# Substitutions in a minibinder against pseudoazurin

The target is pseudoazurin from Pseudomonadota, a small copper protein that carries electrons. The sequence used here may represent one domain of it.

Target sequence: MKKILFCATLLAAMSAHAANYDIKMLNTGKDGSMVFEPAFVKAKVGDTVTFKASTTGHSVKSQAVPKGAESFVSGEDEELVVKLTHEGVYVYNCPPHRMMNMSGIIQVGKPTNLSEVKPVVAELENRSMQNKGRLTGYLNQVK

Starting binder, 72 residues: SRRVELALQALEEILKRAGLERHVRRAFKQELRKAWARDGFSEEAVRDFFSRAPEEYQQYAERFLRAFRKVQ

The two are predicted to dock like this:
Amino acid sequence: MKKILFCATLLAAMSAHAANYDIKMLNTGKDGSMVFEPAFVKAKVGDTVTFKASTTGHSVKSQAVPKGAESFVSGEDEELVVKLTHEGVYVYNCPPHRMMNMSGIIQVGKPTNLSEVKPVVAELENRSMQNKGRLTGYLNQVK
Amino acid sequence: SRRVELALQALEEILKRAGLERHVRRAFKQELRKAWARDGFSEEAVRDFFSRAPEEYQQYAERFLRAFRKVQ
Repeated sequence: MKKILFCATLLAAMSAHAANYDIKMLNTGKDGSMVFEPAFVKAKVGDTVTFKASTTGHSVKSQAVPKGAESFVSGEDEELVVKLTHEGVYVYNCPPHRMMNMSGIIQVGKPTNLSEVKPVVAELENRSMQNKGRLTGYLNQVK
Repeated sequence: SRRVELALQALEEILKRAGLERHVRRAFKQELRKAWARDGFSEEAVRDFFSRAPEEYQQYAERFLRAFRKVQ
């Protein structure tokens, strides 16, 4: 009983740590040119995302966040750590490469703000000149 | 055609002087070539193309149109 409780306590303590997800900003990746990789992340409240300046000329800016969450923006080639404080869908892009639809999605728990996110994604898609439909494809992964 | 390539060369110079990076300049030329193939090699096609682009690029439309007219 004491050994079993000690092992269960250790597992509970280990599982209490928040996860971090690295997102690379790439000139070329699995989904083609000008990508965040992974471009879709499913996380929990309290997790972090780290945007890695893996190639030069990129930045990240939130385009939609859950109600009450803070927007985020990086400088060019800046590593940015974002704490995911609210349930919902985060939409972001790389502003210098918005014409190539360089963008991504973070889902934190339930997609509470999906009705607000859809028109934002539609406008980003409308203004993209290359890779149209890419961001819509990532949004379709939200469940 | 030769006129298309001269026009795209003029666009390259404008975008390069504006400090746009290589990948963006290449994408812009590729998409304008597609627009001309679809809509015709005309000033109206150029204006439509820039109006649909991200807003920060629309500032180059008039300078490019001046160069485009010289290729006509």

The site on the target consists mostly of loop residues: N27, M34, the stretch P95, P96, H97, R98, M99 and M100, and the segment S128, M129 and Q130. N126 and R127 adjoin that segment in a helix. The four methionines offer flexible, nonpolar surface, with polar and charged groups close by.

All structures and binding effects described here are predicted by computation, and none is measured. Each variant is built from the best design so far, called the reference, and compared with it. The starting binder is the first reference.

## A to V at position 27

Changing A to V at position 27, in the binder's second helix, gives a variant that scores below the reference. Alanine rests against the target's M99, and valine extends that contact to the target's M100 and Q130. Elsewhere, however, binder residues A53 and P54 lose their packing against the target's M129. The branched side chain may need enough extra room to disturb the fit nearby. Alanine stays.

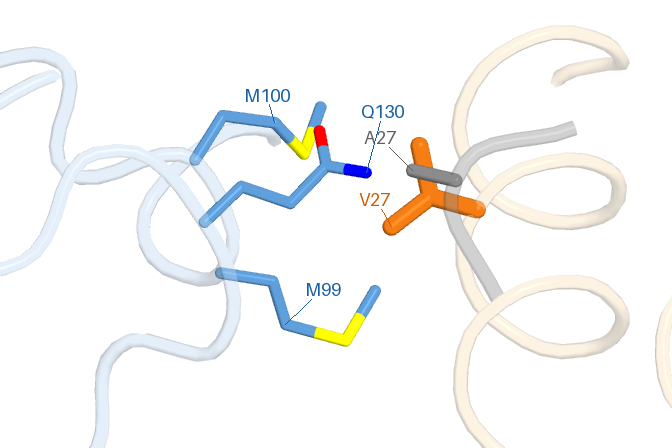
A to V at binder position 27 beside target M99, M100 and Q130, with the old side chain in gray, the new one in orange and target residues in blue. The close-ups each come from a single predicted structure, whose polar contacts are dashed; the description keeps to bonds found in a majority of the models.

## E to W at position 31

With E to W at position 31, one turn further along the same helix, the variant scores far below the reference. The glutamate does two jobs: it lies against the target's M129 and Q130, and it forms a hydrogen bond with Q130. With tryptophan, no reliable bound arrangement is predicted, so there are no new contacts to interpret. A large, rigid ring is plausibly a poor replacement for a slender chain with a polar tip.

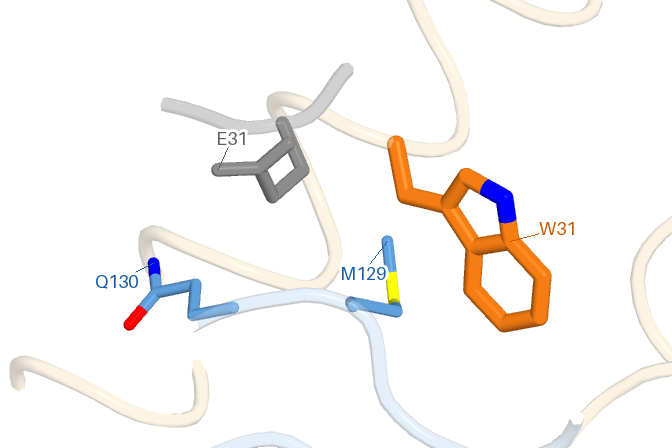
E to W at binder position 31, with target M129 and Q130.

## F to Y at position 28, Q to N at position 30 and S to W at position 51

This variant combines F to Y at position 28, Q to N at position 30 and S to W at position 51, and it scores far below the reference. In the reference, F28 and Q30 of the second helix respectively pack against the target's M99 and hydrogen bond to its Q130. S51, in the third helix, bonds through its backbone to the target's R127.

The variant cannot be placed on the target with confidence. An added hydroxyl beside methionine, a shortened amide and a bulky ring in place of serine could each be harmful, but their effects cannot be separated.

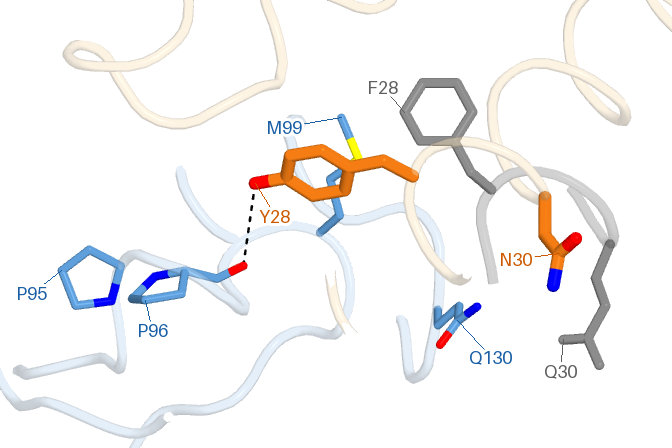
F to Y at binder position 28 and Q to N at position 30, with target P95, P96, M99 and Q130.

## E to L at position 31

E to L at position 31 also scores far below the reference. The binding geometry again becomes too uncertain to read. Leucine might seem a natural partner for the target's M129, but it cannot reproduce glutamate's hydrogen bond to the target's Q130. Nonpolar surface alone appears insufficient here.

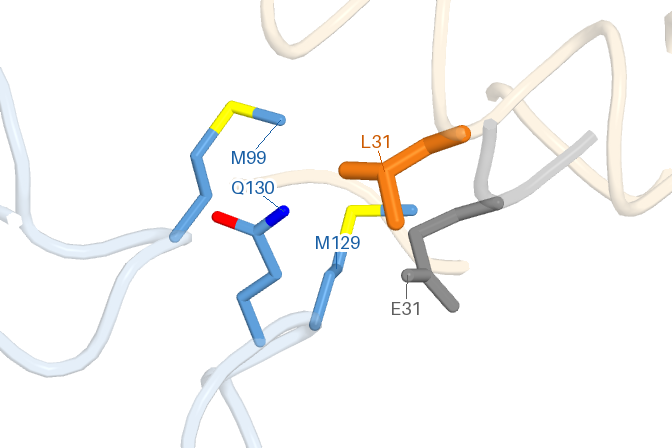
E to L at binder position 31, with target M99, M129 and Q130.

## V to F at position 24

Replacing V with F at position 24, in the second helix, scores far below the reference. Valine only grazes the target's P96, H97, M99 and M100, which could suggest a gap to fill. Yet the phenylalanine variant yields no dependable model of the complex. The space is probably too small for an aromatic ring, and valine is retained.

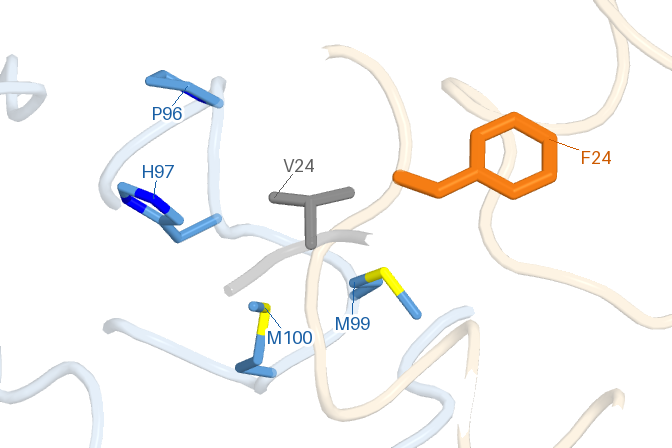
V to F at binder position 24, with the variant overlaid on the earlier design's pose beside target P96, H97, M99 and M100.

## E to Q at position 31

The variant with E to Q at position 31 scores far below the reference. Glutamine still lies against the target's M129, but both the packing and the hydrogen bond with the target's Q130 disappear. The two side chains are nearly the same shape, so the result points to the terminal group. A charged carboxylate may hold the Q130 amide in a way that a neutral amide does not.

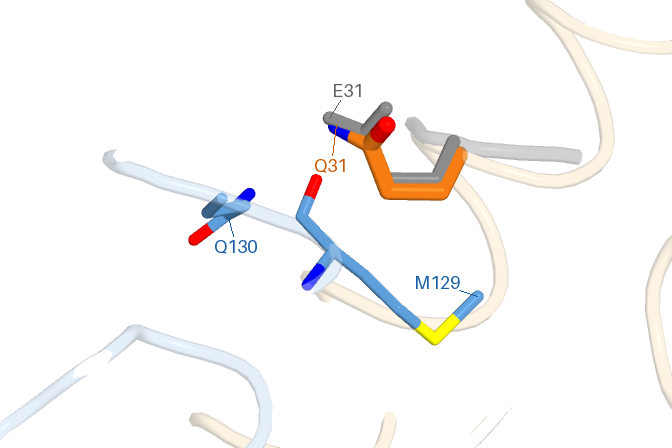
E to Q at binder position 31, with target M129 and Q130.

## E to D at position 21

E to D at position 21, in the loop leading into the second helix, scores above the reference. Aspartate keeps the hydrogen bond to the target's H97 while giving up glutamate's packing against it. Two contacts appear elsewhere: the binder's A27 meets the target's M100, and the binder's Y57 hydrogen bonds to the backbone of the target's P96.

An acid that is one carbon shorter may let the binder settle more snugly while preserving the polar link. This variant becomes the reference, and D21 is carried forward.

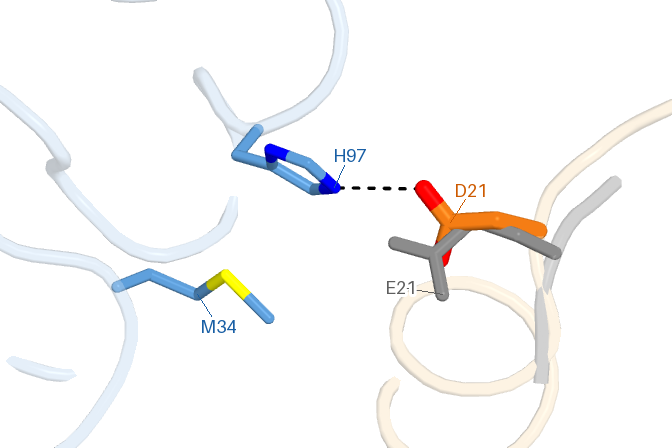
E to D at binder position 21, with target M34 and H97.

## H to Y at position 23, F to Y at position 49 and E to S at position 56

Together, H to Y at position 23, F to Y at position 49 and E to S at position 56 score far below the reference. The two tyrosines preserve their predecessors' packing, position 23 against the target's M34 and position 49 against its M129. Serine at position 56, in the fourth helix, has no stable contact with the target, whereas glutamate forms a salt bridge with the target's R98. The bond from binder Y57 to target P96 is also lost.

Removing the charge pair is a plausible cause, although the added hydroxyls may contribute too. None of the three substitutions is kept.

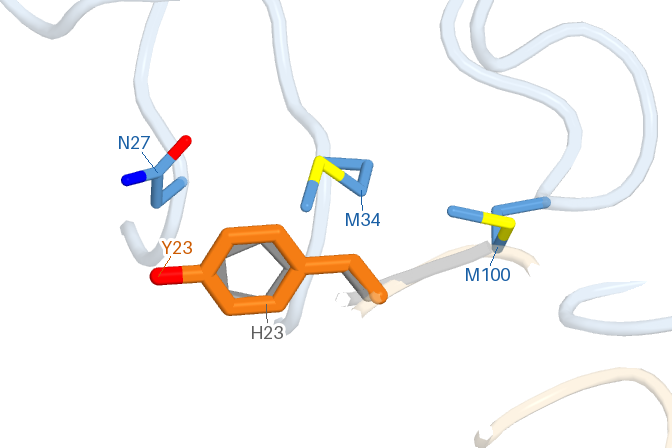
H to Y at binder position 23, with target N27, M34 and M100.

## R to P at position 52

With R to P at position 52, at the end of the third helix, the variant scores below the reference. Both residues merely brush the target's N126 and R127, but the binder's E31 and P54 now lose their packing against the target's M129. Proline restricts the backbone and lacks an amide hydrogen, so it may reshape the turn that presents the neighboring residues.

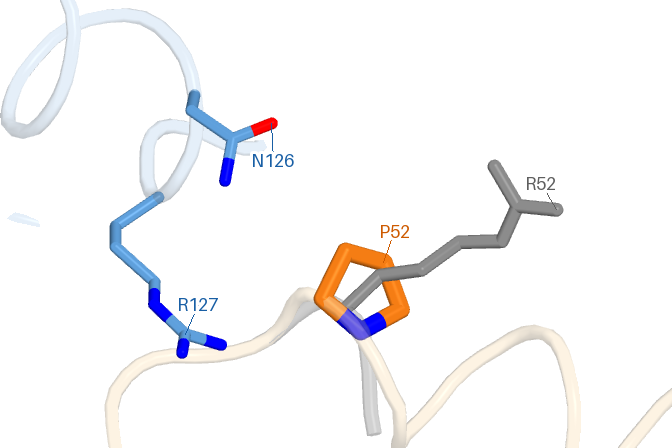
R to P at binder position 52, with target N126 and R127.

## A to W at position 27

A to W at position 27 scores far below the reference. Tryptophan keeps alanine's contacts with the target's M99 and M100 and adds M129 and Q130, but the binder shifts on the target. In the new position, binder D21 packs against target H97, binder V24 against target M99, and binder E56 pairs with target R127.

Meanwhile, the binder's Q30 and E31 both lose their hydrogen bonds to the target's Q130, and E31 comes away from the target's M129. As with valine, added bulk seems to displace interactions worth more than those it creates.

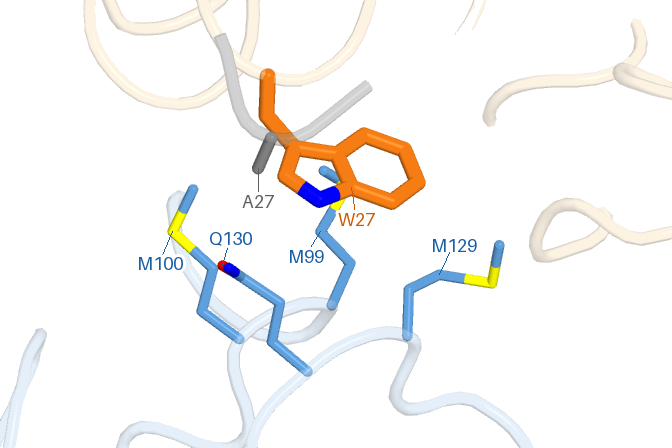
A to W at binder position 27, with target M99, M100, M129 and Q130.

## E to H at position 31

Substituting H for E at position 31 scores far below the reference. Histidine still packs against the target's M129 and Q130, but its hydrogen bond goes to the backbone of M129 instead of to Q130. Binder D21 gains packing against target H97, while three links vanish: binder A27 to target M100, the binder S51 backbone to target R127, and binder A53 to target M129. A hydrogen bond to a different partner apparently does not replace the original.

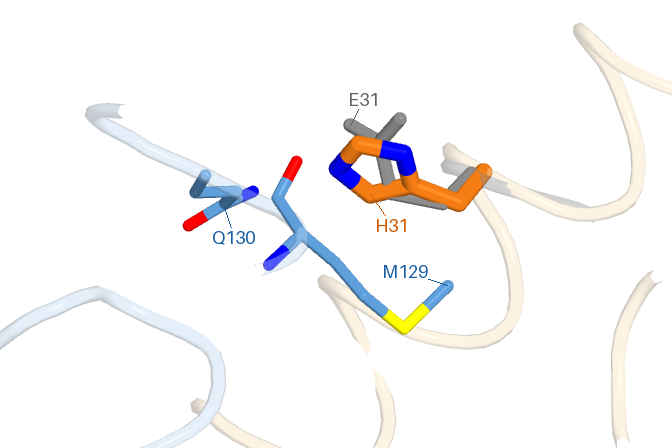
E to H at binder position 31, with target M129 and Q130.

## E to F at position 31, R to S at position 52 and E to I at position 55

The combination of E to F at position 31, R to S at position 52 and E to I at position 55 scores far below the reference. Phenylalanine retains the target's M129 but loses its Q130. Serine gives up arginine's faint contact with the target's N126 and R127. At the start of the fourth helix, isoleucine only skims the target's R127, where glutamate makes a salt bridge with the target's R98.

Binder A27 also leaves target M99 and M100, and binder S51 loses its backbone bond to target R127. The result agrees with the other substitutions at position 31, but cannot be assigned to that position alone.

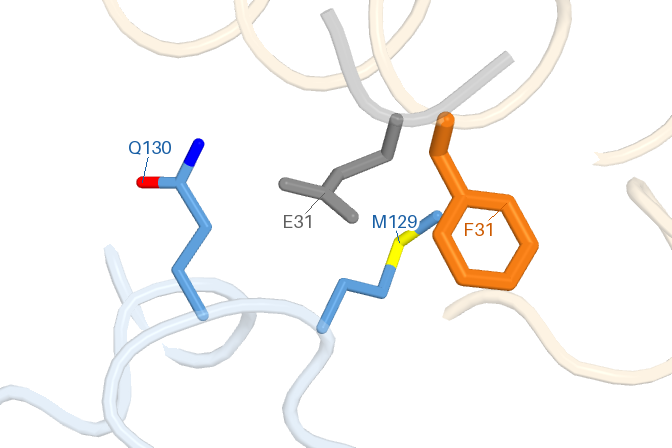
E to F at binder position 31, with target M129 and Q130.

## E to S at position 31

For E to S at position 31, the variant scores below the reference. Serine touches the target's M129 but neither packs against nor bonds to the target's Q130. The penalty is milder than for the larger replacements, perhaps because a small side chain forfeits the interaction without forcing an unsuitable group into its place. Glutamate stays.

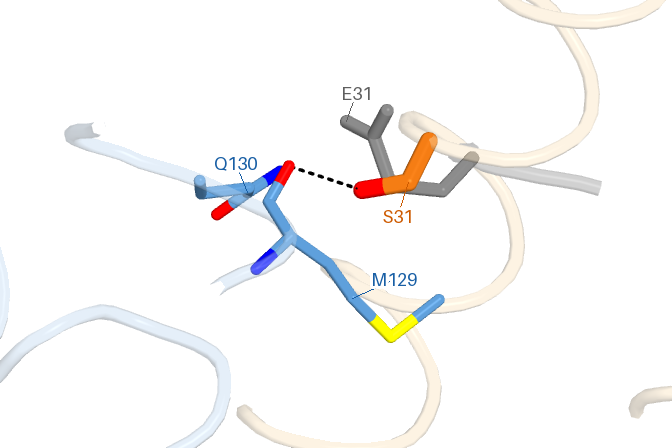
E to S at binder position 31, with target M129 and Q130.

## Y to K at position 57

Y to K at position 57, in the fourth helix, scores far below the reference. Tyrosine packs against the target's M99 and hydrogen bonds to the backbone of its P96, while lysine makes no lasting contact. A broad ring likely covers methionine better than a flexible, charged chain does. The positive charge may also be unwelcome near the target's R98.

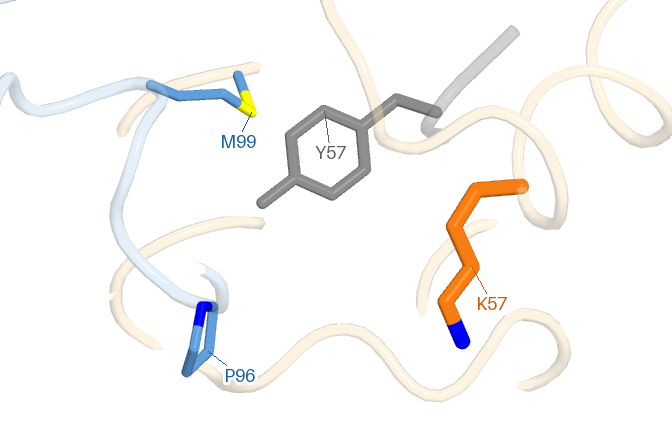
Y to K at binder position 57, with target P96 and M99.

## F to M at position 28

Changing F to M at position 28 scores above the reference. Both side chains pack against the target's M99. Binder D21 gains packing against target H97, and binder Y57 loses its bond to target P96, so that bond is evidently dispensable in this setting.

These contacts do not clearly explain the gain. Flexible methionine may fit the target's M99 more comfortably than a rigid ring. The variant becomes the reference, carrying D21 and M28.

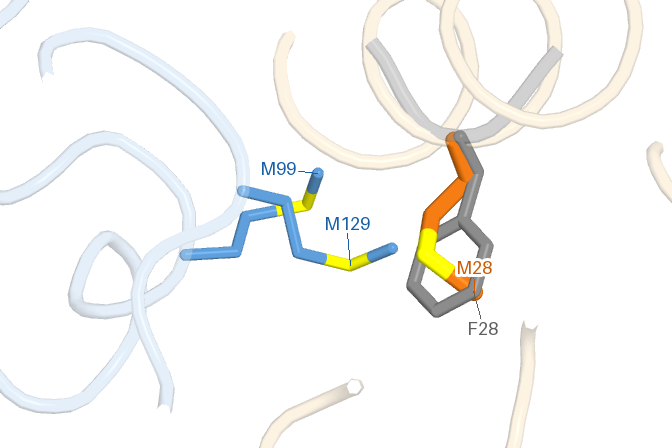
F to M at binder position 28, with target M99 and M129.

## H to F at position 23, W to F at position 36 and L to E at position 65

With H to F at position 23, W to F at position 36 and L to E at position 65, the variant scores above the reference. Histidine packs against the target's M34, and phenylalanine covers both M34 and the target's N27. Positions 36 and 65, in the second and fourth helices, make no persistent target contact before or after.

A less polar ring beside methionine is an appealing explanation, but the other substitutions could act through the binder's own fold, so the credit belongs to the set. All three enter the new reference.

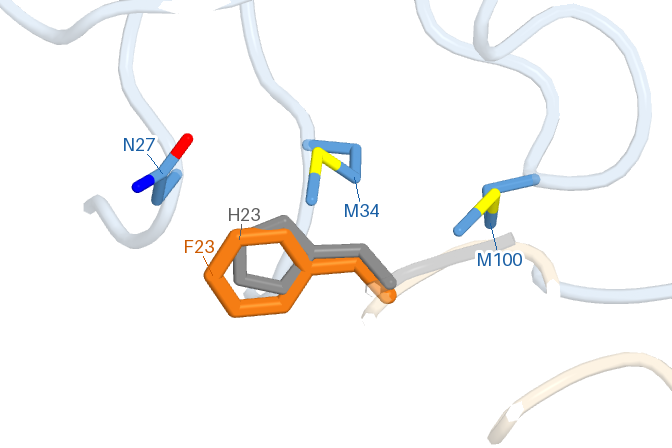
H to F at binder position 23, with target N27, M34 and M100.

## L to F at position 20, M to F at position 28 and E to L at position 43

This variant carries L to F at position 20, M to F at position 28 and E to L at position 43, and scores below the reference. Position 20, in a loop, and position 43, in the third helix, have no regular contact with the target in either design. The restored F28 packs against the target's M129 as well as its M99. The decline despite this added contact fits the earlier preference for methionine, though the other two substitutions may share responsibility. M28 remains.

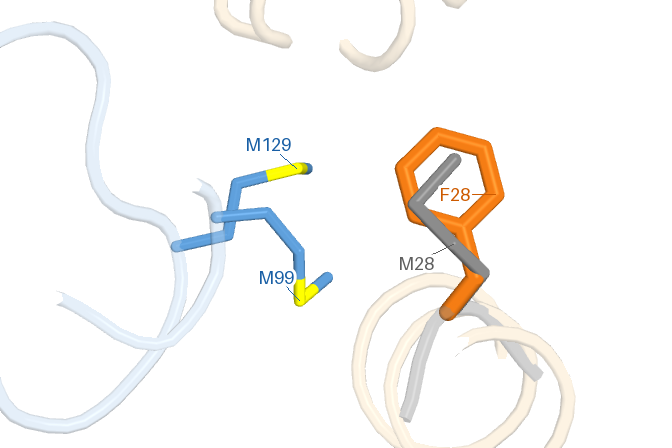
M to F at binder position 28, with target M99 and M129.

## E to K at position 55

E to K at position 55 scores about level with the reference. In the current reference, glutamate makes only glancing contact with the target's R127. Lysine packs against that residue and forms a salt bridge with the target's E123. A charge pair at the rim may gain little over leaving both groups in water. The reference is unchanged.

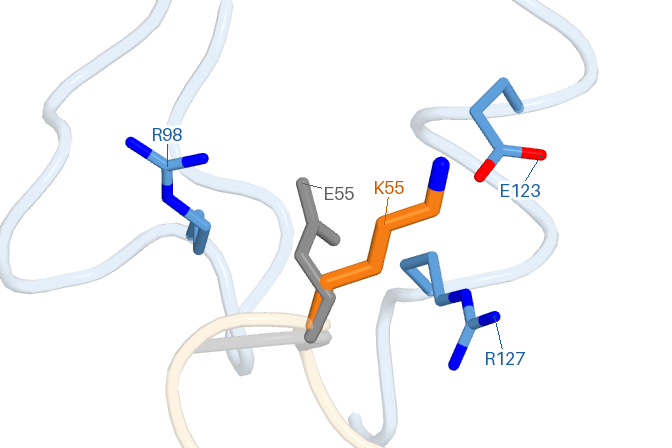
E to K at binder position 55, with target R98, E123 and R127.

## A to N at position 27, M to L at position 28 and A to P at position 53

Combining A to N at position 27, M to L at position 28 and A to P at position 53 scores far below the reference. In the reference, binder A27 and M28 both lie against the target's M99. Binder A53, in a loop, packs against the target's M129 and bonds through its backbone to the target's R127.

No trustworthy bound structure emerges for the variant. A larger polar residue at position 27, branching at position 28 and a constrained backbone at position 53 are all possible causes, and none is isolated.

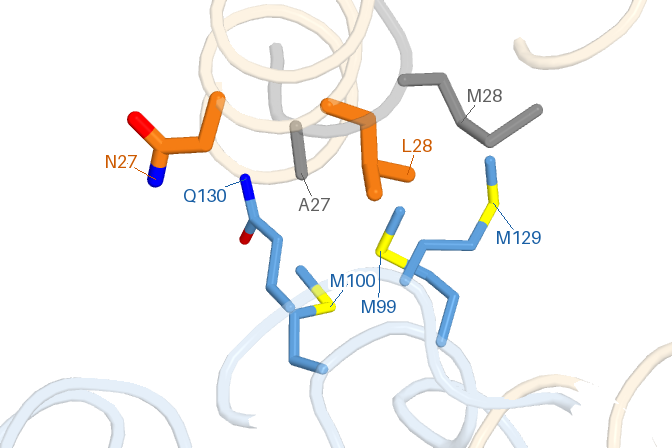
M to L at binder position 28 and A to N at position 27, with the variant overlaid on the earlier design's pose beside target M99, M100, M129 and Q130.

## The resulting design

The best design overall carries E to D at position 21, H to F at position 23, F to M at position 28, W to F at position 36 and L to E at position 65. It scores far above the starting binder, and its interface is predicted with confidence.

Final binder: SRRVELALQALEEILKRAGLDRFVRRAMKQELRKAFARDGFSEEAVRDFFSRAPEEYQQYAERFERAFRKVQ

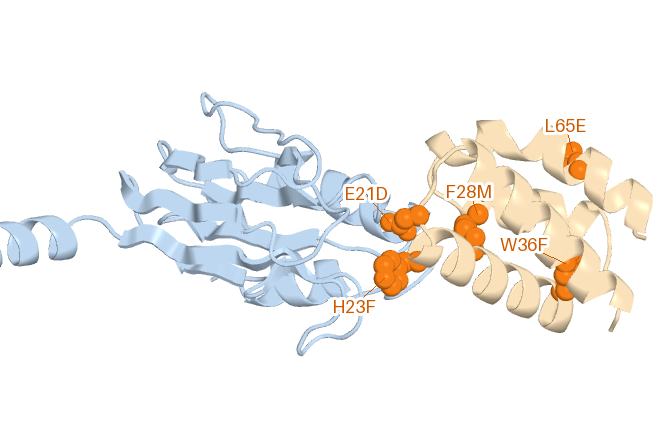
The whole final complex, with the target in pale blue, the binder in pale orange and side chains that differ from the start as orange spheres.

## What this target wants from a binder

The predictions favor a close, nonpolar fit around the target's methionines. Binder A27, M28, P54 and Y57 surround target M99, with a small residue preferred at position 27, flexible methionine at 28 and tyrosine over lysine at 57. Binder V24 meets target M100, while binder E31, F49, A53 and P54 cover target M129. Binder F23 lies across target N27 and M34, although its benefit is seen only in combination.

Among polar contacts, the clearest predicted preference is glutamate at binder position 31, which joins binder Q30 in hydrogen bonding to target Q130. The short acid D21 is favored for target H97. The best design also keeps the salt bridge from binder E56 to target R98 and the backbone bonds from binder S51 and A53 to target R127, though none of these is tested on its own.

The predictions argue against added bulk at binder positions 24 and 27, replacing E31 even with glutamine, and proline at position 52. Extra contacts alone do not promise better predicted binding, especially when they come at the cost of the existing fit against the target's M129 and Q130.